A binder at this site on the Asp23/Gls24 family envelope stress response protein from Bacillota faces a chemically mixed surface. Acidic and amide side chains lie beside small hydrophobic ones on a set of strands, with helices and a loop nearby. Covering such a surface means displacing water from polar groups and offering them new partners.

Target sequence: MKEFVGGSCYVANEVIDTVIAQAAAKVEGVSQVRGYDAKNGRLKSHYDKLIQTESQDGHLITALTLSVSRDAVIKDVVYQAQVAIKEEVESMFGLVCDRVDVVVI

Starting antibody Fv: VH: EVQLVESGGGLVQPGGSLRLSCAASGFSITDYMIHWVRKAPGKGLEWVARINALLGVTRYADSVKGRFTISADTSKNTAYLQMNSLRAEDTAVYYCSRSYSGDGSGFDYWGQGTLVTVSS VL: DIQMTQSPSSLSASVGDRVTITCRASQDISDHLAWYQEKPGKAPKLLIYSADKLESGVPSRFSGSRSGTDFTLTISSLQPEDFATYYCQQDFNGTATFGQGTKVEIK

A model of the two together, with the target as the first chain:
């Protein structure tokens, strides 16, 4: 978290998790991001949420569960999701994304 | 059915150590946060520590930092609280509980508690 | 640390009364507030989560509300089983803090 003369800025985990879900959902070969309602562009209720994020001192780690389309190569899709999530989180929030763990269903 | 069962409480002298266990059933501890909360005689609830077992991240109340360690053994679906350098003010009933990660969903299931008494 | 100031510390009420308990957070915690009921010798029971959402199995006479950093638990018609101690609890930013509790006693 960086501060400036006008105060400090806190980002709620729900905002970060939404960006993570959206970044993953845009990756070719991802059919579903669990806990994410792609139709309405928002996270599901806490009973369906499977995106777990921890952040501290400008660093972030996250884990999510996704499914991969039938004809996709799982390792390639997972790698592209990890890259997409890292890039989006770093560019949007100015955080350092240290780890993205992916469970495939 | 969801259950949390604490064990390992007892009488210990100041400066001593004790390890509490929180055995979970009906859910995987990697899907939830596990917390320790204590209630000292004549006092209210005090949050002690929590673990995100999936990500391996722990957090502690200032009153226990450096003395207590929360951990998890996912193969046994069990969380632990290692308590070192115990003091009289650590005397309390210790509960484990669970929550969803980071969104204000509250602690929905609690164990029965285990009593820790720190006394000469 | 985020401080939770709960009031009153105790109150006396009769069956059928409307009871309100308040908590004030020392900073903005969004809706990341829960309410618990504690009875002697038993673990706390979650009543309200996310400021105003009723936990499954909790009677509808319990409700929660938020105005900025002020949070309220309301029991619309107090029942004999509601004589207990109530706690608010924040869990914003990965740690938790409880209010000091409110004991609800029979008048």
């Amino acid at each position: 978290m960086k501060e400036f003369v006008g105060g400090s800025c806190y980002v709620a985990n729900e905002v970060i998790d939404t960006v993570i879900a959206q970044a993953a959902a845009k990756v070719e070969g991802v059919s579903q991001v669990r806990g994410y309602d792609a139709k309405n562009g928002r996270l599901k209720s806490h009973y369906d949420k499977l995106i777990q994020t921890e952040s501290q001192d400008g660093h972030l780690i996250t884990a999510l569960t996704l499914s991969v389309s039938r004809d996709a190569v799982i390792k390639d899709v997972v790698y592209q999701a990890q890259v997409a999530i890292k890039e989006e989180v770093e560019s949007m929030f100015g955080l350092v994304c240290d780890r993205v763990d992916v469970v495939v269903i | 059915e969801v259950q949390l069962v604490e064990s390992g409480g007892g009488l210990v002298q100041p400066g001593g150590s004790l390890r509490l266990s929180c055995a979970a059933s009906g859910f995987s501890i990697t899907d939830y946060m596990i917390h320790w909360v204590r209630k000292a005689p004549g006092k209210g609830l005090e949050w002690v520590a929590r673990i995100n077992a999936l990500l391996g991240v722990t957090r502690y109340a200032d009153s226990v930092k450096g003395r207590f360690t929360i951990s998890a053994d996912t193969s046994k679906n069990t969380a632990y609280l290692q308590m070192n350098s115990l003091r009289a003010e650590d005397t309390a009933v210790y509960y484990c509980s669970r929550s969803y990660s980071g969104d204000g969903s509250g602690f929905d299931y609690w164990g029965q508690g285990t009593l820790v008494t720190v006394s000469s | 640390d985020i401080q939770m100031t709960q009031s009153p510390s105790s109150l006396s009420a009769s069956v059928g009364d409307r009871v309100t308990i308040t908590c004030r957070a020392s900073q903005d915690i969004s809706d990341h507030l829960a309410w618990y009921q504690e009875k002697p010798g038993k673990a706390p029971k979650l009543l309200i989560y996310s400021a105003d959402k009723l936990e499954s199995g909790v009677p509808s006479r319990f409700s929660g509300s938020r105005s900025g950093t002020d949070f309220t638990l309301t029991i619309s018609s107090l029942q004999p089983e509601d004589f207990a101690t109530y706690y608010c609890q924040q869990d914003f930013n990965g740690t938790a803090t409880f209010g000091q509790g409110t004991k609800v006693e029979i008048k």

Binder residues carry H: for the heavy chain or L: for the light chain, target residues have no prefix, and numbering runs sequentially along each chain. All structures and outcomes here are model predictions, plausible but untested by experiment.

In the starting design, CDR-H2 lies against the strands. H:R50 and H:R59 form salt bridges with E54, H:N52 hydrogen-bonds to Q52 and E54, and H:L54, H:L55 and H:V57 supply nonpolar contact. H:Y100 rests on H46 and Y47, while L:H32 hydrogen-bonds to E14. Each variant is built on, and compared with, the best design so far, called the working design.

The first variant combines H:R50->Q, H:G102->A and L:Y49->F and ranks far worse. The model cannot place it reliably on the target. Glutamine removes a charge that paired with E54, alanine adds a methyl near N13, and phenylalanine removes the hydroxyl from a framework ring lying against H46. Their effects cannot be separated.

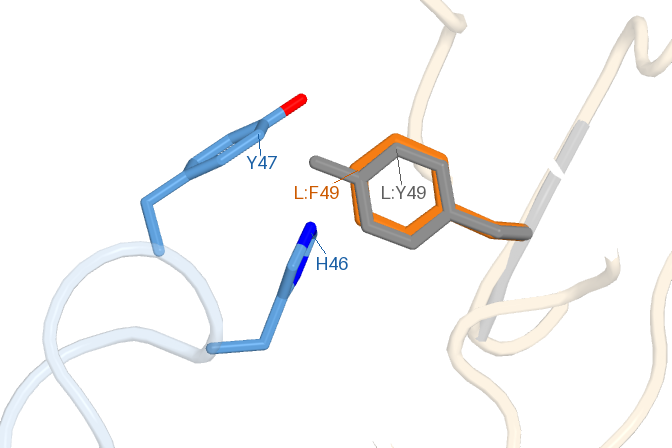
L:Y49->F near H46 and Y47, overlaid on the earlier pose, with the old side chain gray, the new one orange and target residues blue. Each close-up shows one of several predicted models, with close polar atoms joined by dashes; some don't hold up in repeat predictions, and the text doesn't count them.

H:M33->R, in CDR-H1, is predicted to be tolerated, without a gain. Methionine only grazes E54, whereas arginine forms a salt bridge with it. New contacts appear at D48 and K49, but H:R59 loses its own bridge to E54 and L:H32 releases E14, so gains and losses may cancel. The substitution is not kept.

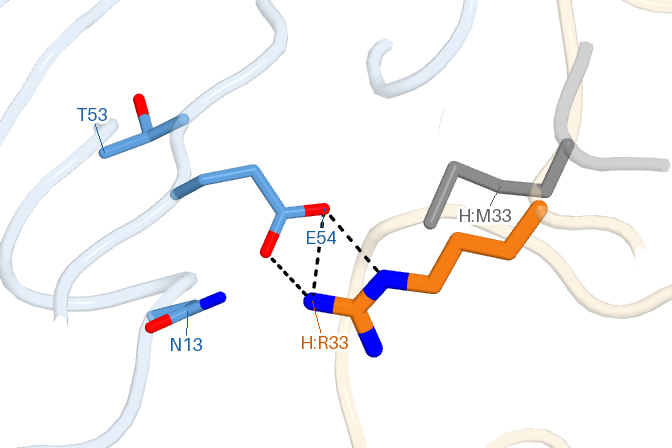
H:M33->R with N13, T53 and E54.

With H:R50->Y alone, the design is expected to be a weaker binder. No dependable pose remains. Tyrosine can donate a hydrogen bond but cannot balance the charge of E54, which suggests that this CDR-H2 salt bridge helps anchor the antibody.

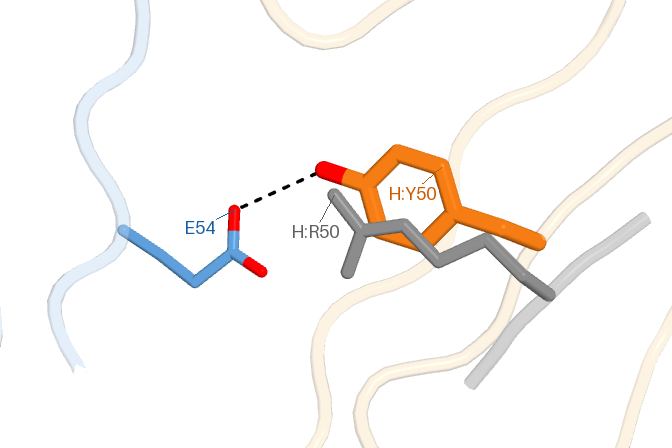
H:R50->Y beside E54.

The combination of H:M33->R, H:S105->D and L:S30->Y ranks better and becomes the working design. H:R33 again pairs with E54. In CDR-L1, tyrosine packs against Y10, where serine had no lasting contact. H:S105 only brushed H46, and the aspartate has no consistent partner.

The pose also shifts: H:D31 meets K49, H:V57 reaches I61, and H:S101 hydrogen-bonds to the D48 backbone. H:R59 gives up E54, H:Y100 leaves H46, and L:D31 escapes the like charge of E14. Since H:M33->R was neutral alone, the gain probably requires at least one of the other substitutions.

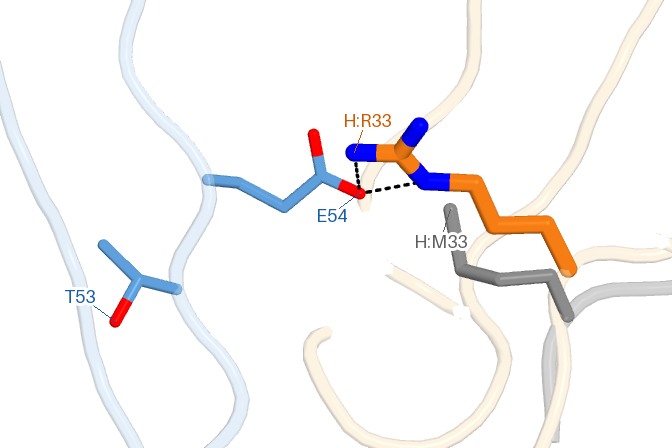
H:M33->R with T53 and E54.

H:V57->A leaves the ranking essentially unchanged, and valine stays. Alanine still touches E54 but no longer reaches I61, so that hydrophobic contact appears to contribute little.

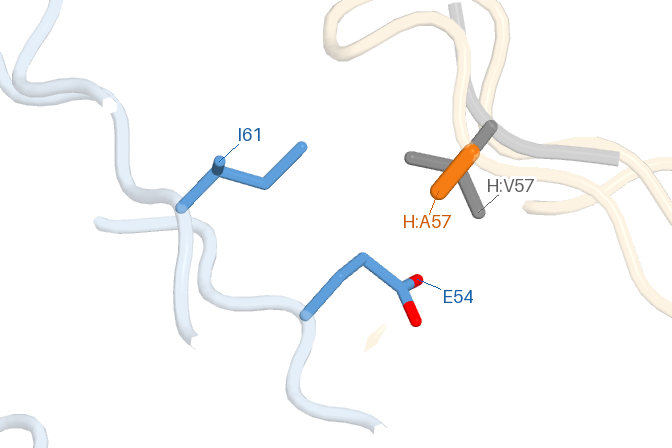
H:V57->A with E54 and I61.

Together, H:R50->G, H:L55->F and H:S101->L are predicted to be severely damaging. The complex loses its defined pose. Glycine deletes a salt bridge to E54, phenylalanine enlarges a side chain fitted against Q52, T53, E54 and I61, and leucine removes the hydroxyl that bonded to D48. The loss of H:R50 is a likely contributor, given the tyrosine result.

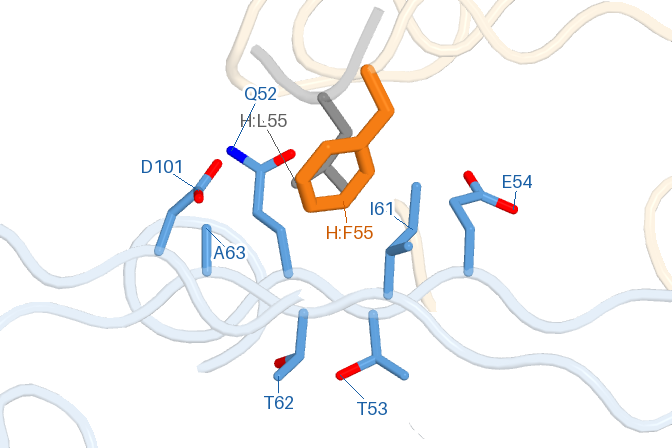
H:L55->F among Q52, T53, E54, I61, T62, A63 and D101.

In CDR-H3, H:S101->G ranks about level with the working design and is not adopted. Serine bonds to the D48 backbone and packs against Q52, while glycine merely skims D48. The hydrogen bond seems dispensable, perhaps because water serves that backbone equally well.

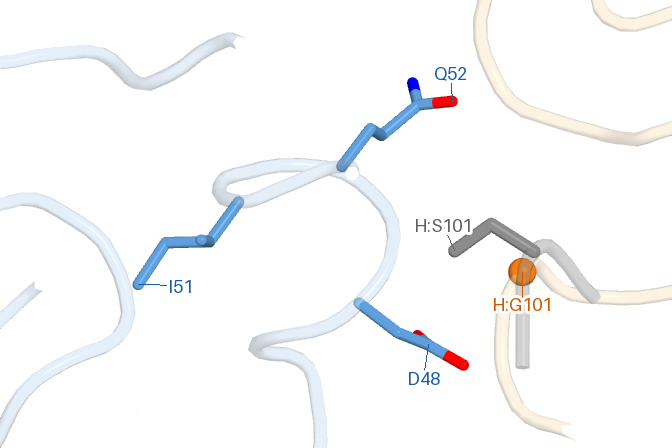
H:S101->G near D48, I51 and Q52.

A variant carrying H:N52->R, H:L54->Y and H:R59->T is expected to be a much weaker binder. Its placement on the target is uncertain. It replaces the compact amide that bonds to Q52 and E54, the leucine against Q52, and the arginine that now bonds to Q56. Crowding and lost hydrogen bonds are both plausible causes, and no single substitution can be blamed.

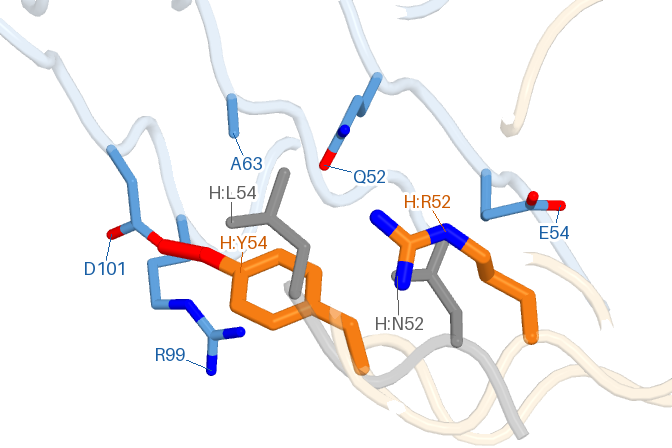
H:N52->R and H:L54->Y with Q52, E54, A63, R99 and D101.

H:R33->Y ranks far worse. The salt bridge to E54 is removed and no reliable pose is found. Because the starting design holds its pose with an uncharged methionine here, the rigid ring may be a problem beyond the missing charge.

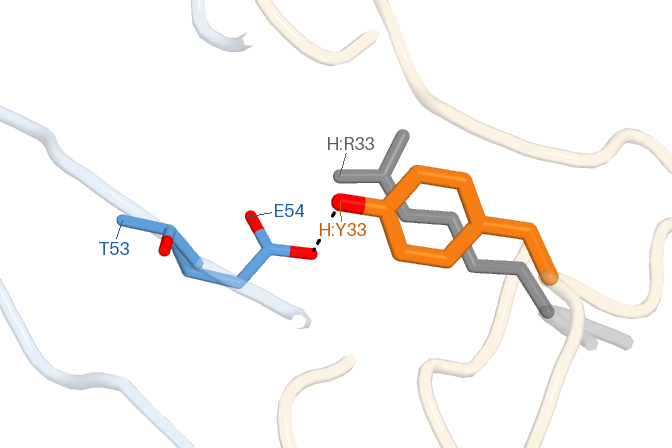
H:R33->Y with T53 and E54.

At the same position, H:R33->W is predicted to be highly damaging. Tryptophan likewise offers E54 no counter-charge and leaves the pose unresolved, supporting the inference that a broad aromatic side chain fits poorly here.

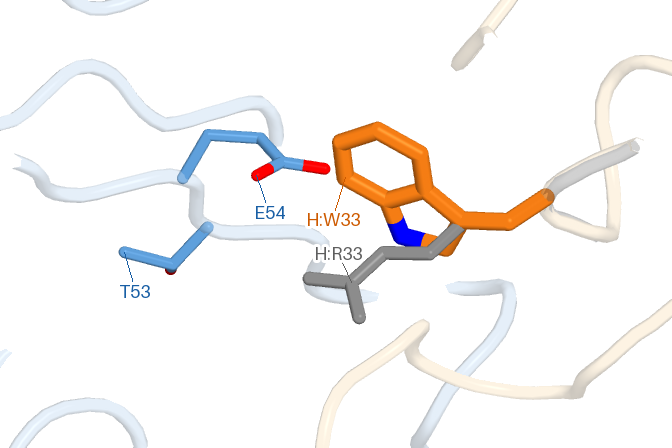
H:R33->W overlaid on the earlier pose, with T53 and E54.

H:S101->V yields a design expected to be a stronger binder, and it is carried forward. Valine gives up the hydrogen bond to D48 but keeps the contact with Q52, and H:Y32 now packs against K49. With glycine neutral and valine favorable, a compact nonpolar group against Q52 appears more useful than a hydroxyl.

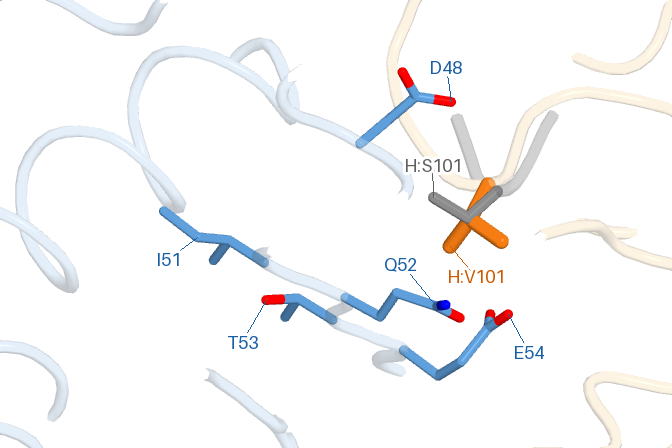
H:S101->V with D48, I51, Q52, T53 and E54.

Introducing H:D31->T, H:L55->F and L:Y30->S makes the design rank much worse. The model settles on no pose. The substitutions remove an acid beside K49, put a ring in the closely surrounded leucine position, and withdraw the aromatic partner of Y10. Both variants containing H:F55 lose their pose, though neither isolates it.

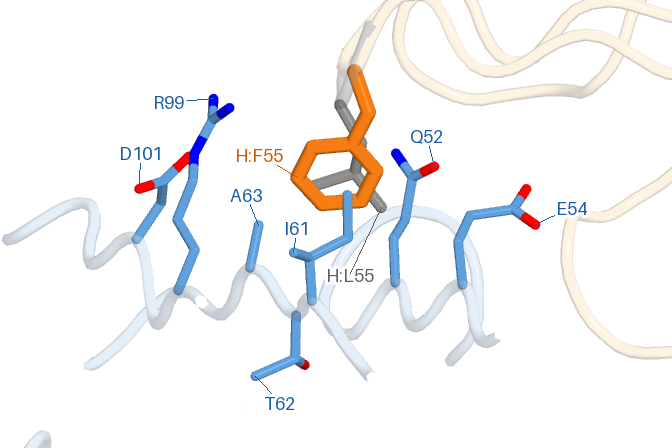
H:L55->F with Q52, E54, I61, T62, A63, R99 and D101.

The set H:Y32->F, H:R33->S and L:F92->Y is predicted to be damaging. H:F32 no longer holds K49, H:S33 falls short of E54, and H:V57 loses I61. In CDR-L3, tyrosine packs against Y10 just as phenylalanine does. The lost contacts point toward the CDR-H1 substitutions, without distinguishing between them.

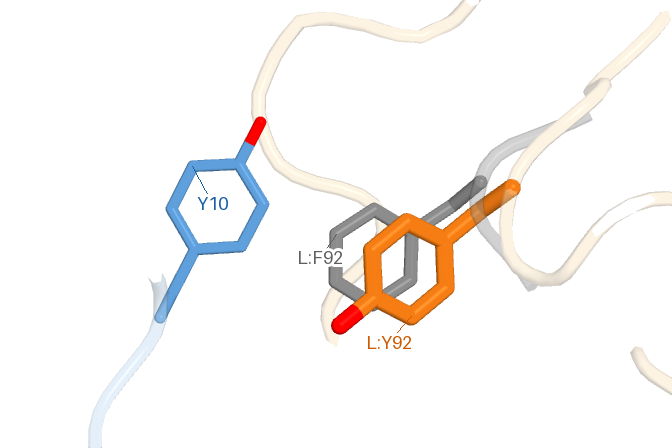
L:F92->Y beside Y10.

On its own, H:L55->R is expected to give a far weaker binder. No convincing pose survives. Leucine nestles against Q52, T53, E54, I61 and A63, with its backbone bonded to R99. Arginine would bring a long, charged side chain into this partly hydrophobic patch, close to the like charge of R99.

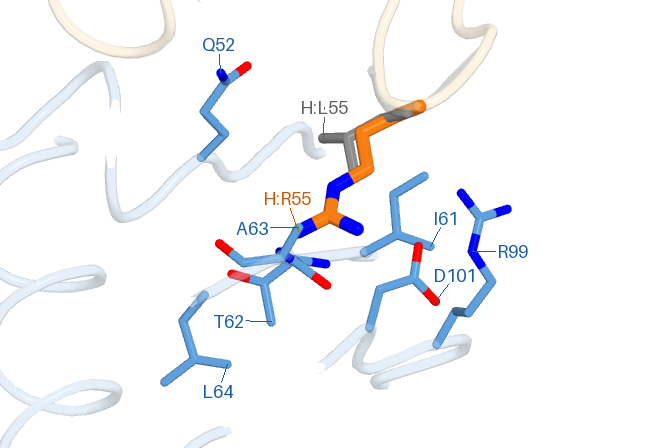
H:L55->R overlaid on the earlier pose, with Q52, I61, T62, A63, R99 and D101.

Reverting the light chain with L:Y30->S ranks worse. Serine makes no lasting contact where tyrosine packed against Y10. This single substitution isolates the value of the tyrosine and suggests that it contributed to the earlier three-substitution gain.

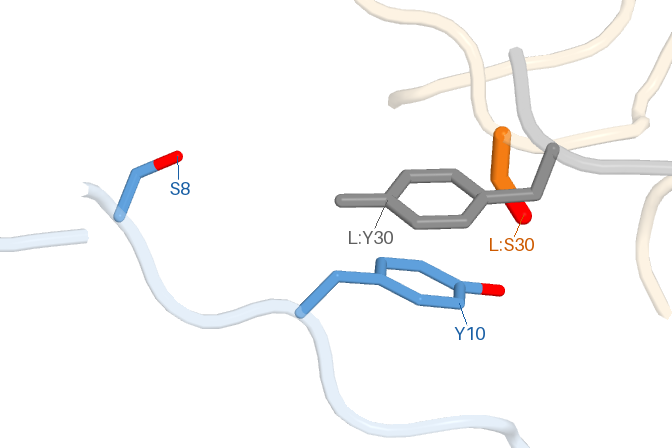
L:Y30->S near S8 and Y10.

H:Y32->R, H:R33->K and H:V57->I together are predicted to be strongly damaging. Arginine at H:32 only brushes D48 and K49, and lysine at H:33 grazes E54 without forming the salt bridge. Isoleucine preserves the contacts with E54 and I61. The CDR-H1 changes are therefore the likelier cause, and positive charge alone does not seem to secure E54.

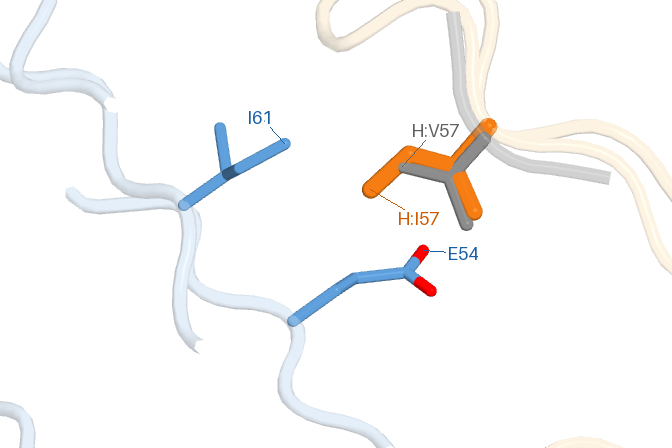
H:V57->I with E54 and I61.

H:Y100->K, in CDR-H3, is predicted to be advantageous and enters the working design. Tyrosine packs against D48 in the current pose, whereas lysine hardly touches it. A positive charge near this acid could help, but no salt bridge forms and the contacts do not explain the gain.

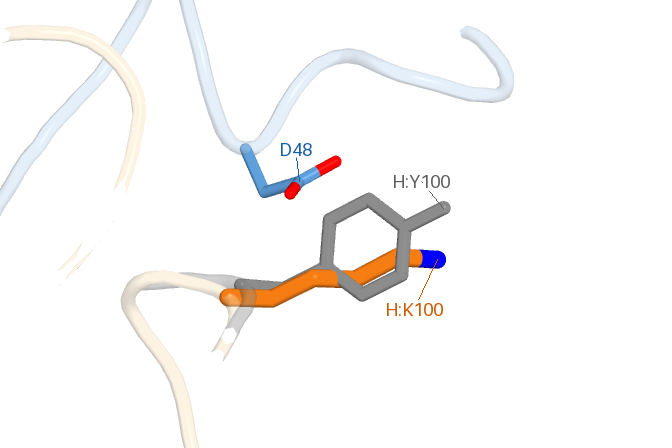
H:Y100->K beside D48.

The best design overall carries H:M33->R, H:Y100->K, H:S101->V, H:S105->D and L:S30->Y. It ranks far better than the starting design, and its interface is modelled with confidence.

Final sequence: VH: EVQLVESGGGLVQPGGSLRLSCAASGFSITDYRIHWVRKAPGKGLEWVARINALLGVTRYADSVKGRFTISADTSKNTAYLQMNSLRAEDTAVYYCSRSKVGDGDGFDYWGQGTLVTVSS VL: DIQMTQSPSSLSASVGDRVTITCRASQDIYDHLAWYQEKPGKAPKLLIYSADKLESGVPSRFSGSRSGTDFTLTISSLQPEDFATYYCQQDFNGTATFGQGTKVEIK

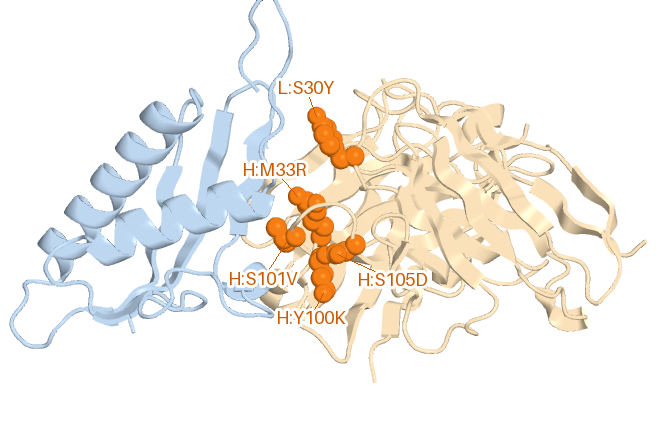
The final complex, with the target pale blue, the binder pale orange and the side chains that differ from the start as orange spheres.

The predictions favor a binder organized around E54, with arginines at H:33 and H:50 forming salt bridges and H:N52 hydrogen-bonding to both E54 and Q52. Beside this polar center, they favor aliphatic packing: leucine at H:55 against the strand patch around I61 and A63, and valine at H:101 against Q52. Y10 is best met by an aromatic side chain, with L:Y30 joining L:F92 and L:H32. H:D31 and H:Y32 cover K49, and H:R59 bonds to Q56, although their individual contributions are untested. Lysine is preferred to tyrosine at H:100 for reasons that remain unclear, and H:57 tolerates a smaller side chain.

The predictions argue against aromatic rings in place of the arginines at H:33 and H:50, arginine at H:55, and serine at L:30. Phenylalanine at H:55 and lysine at H:33 are also suspect, though both appear only alongside other substitutions.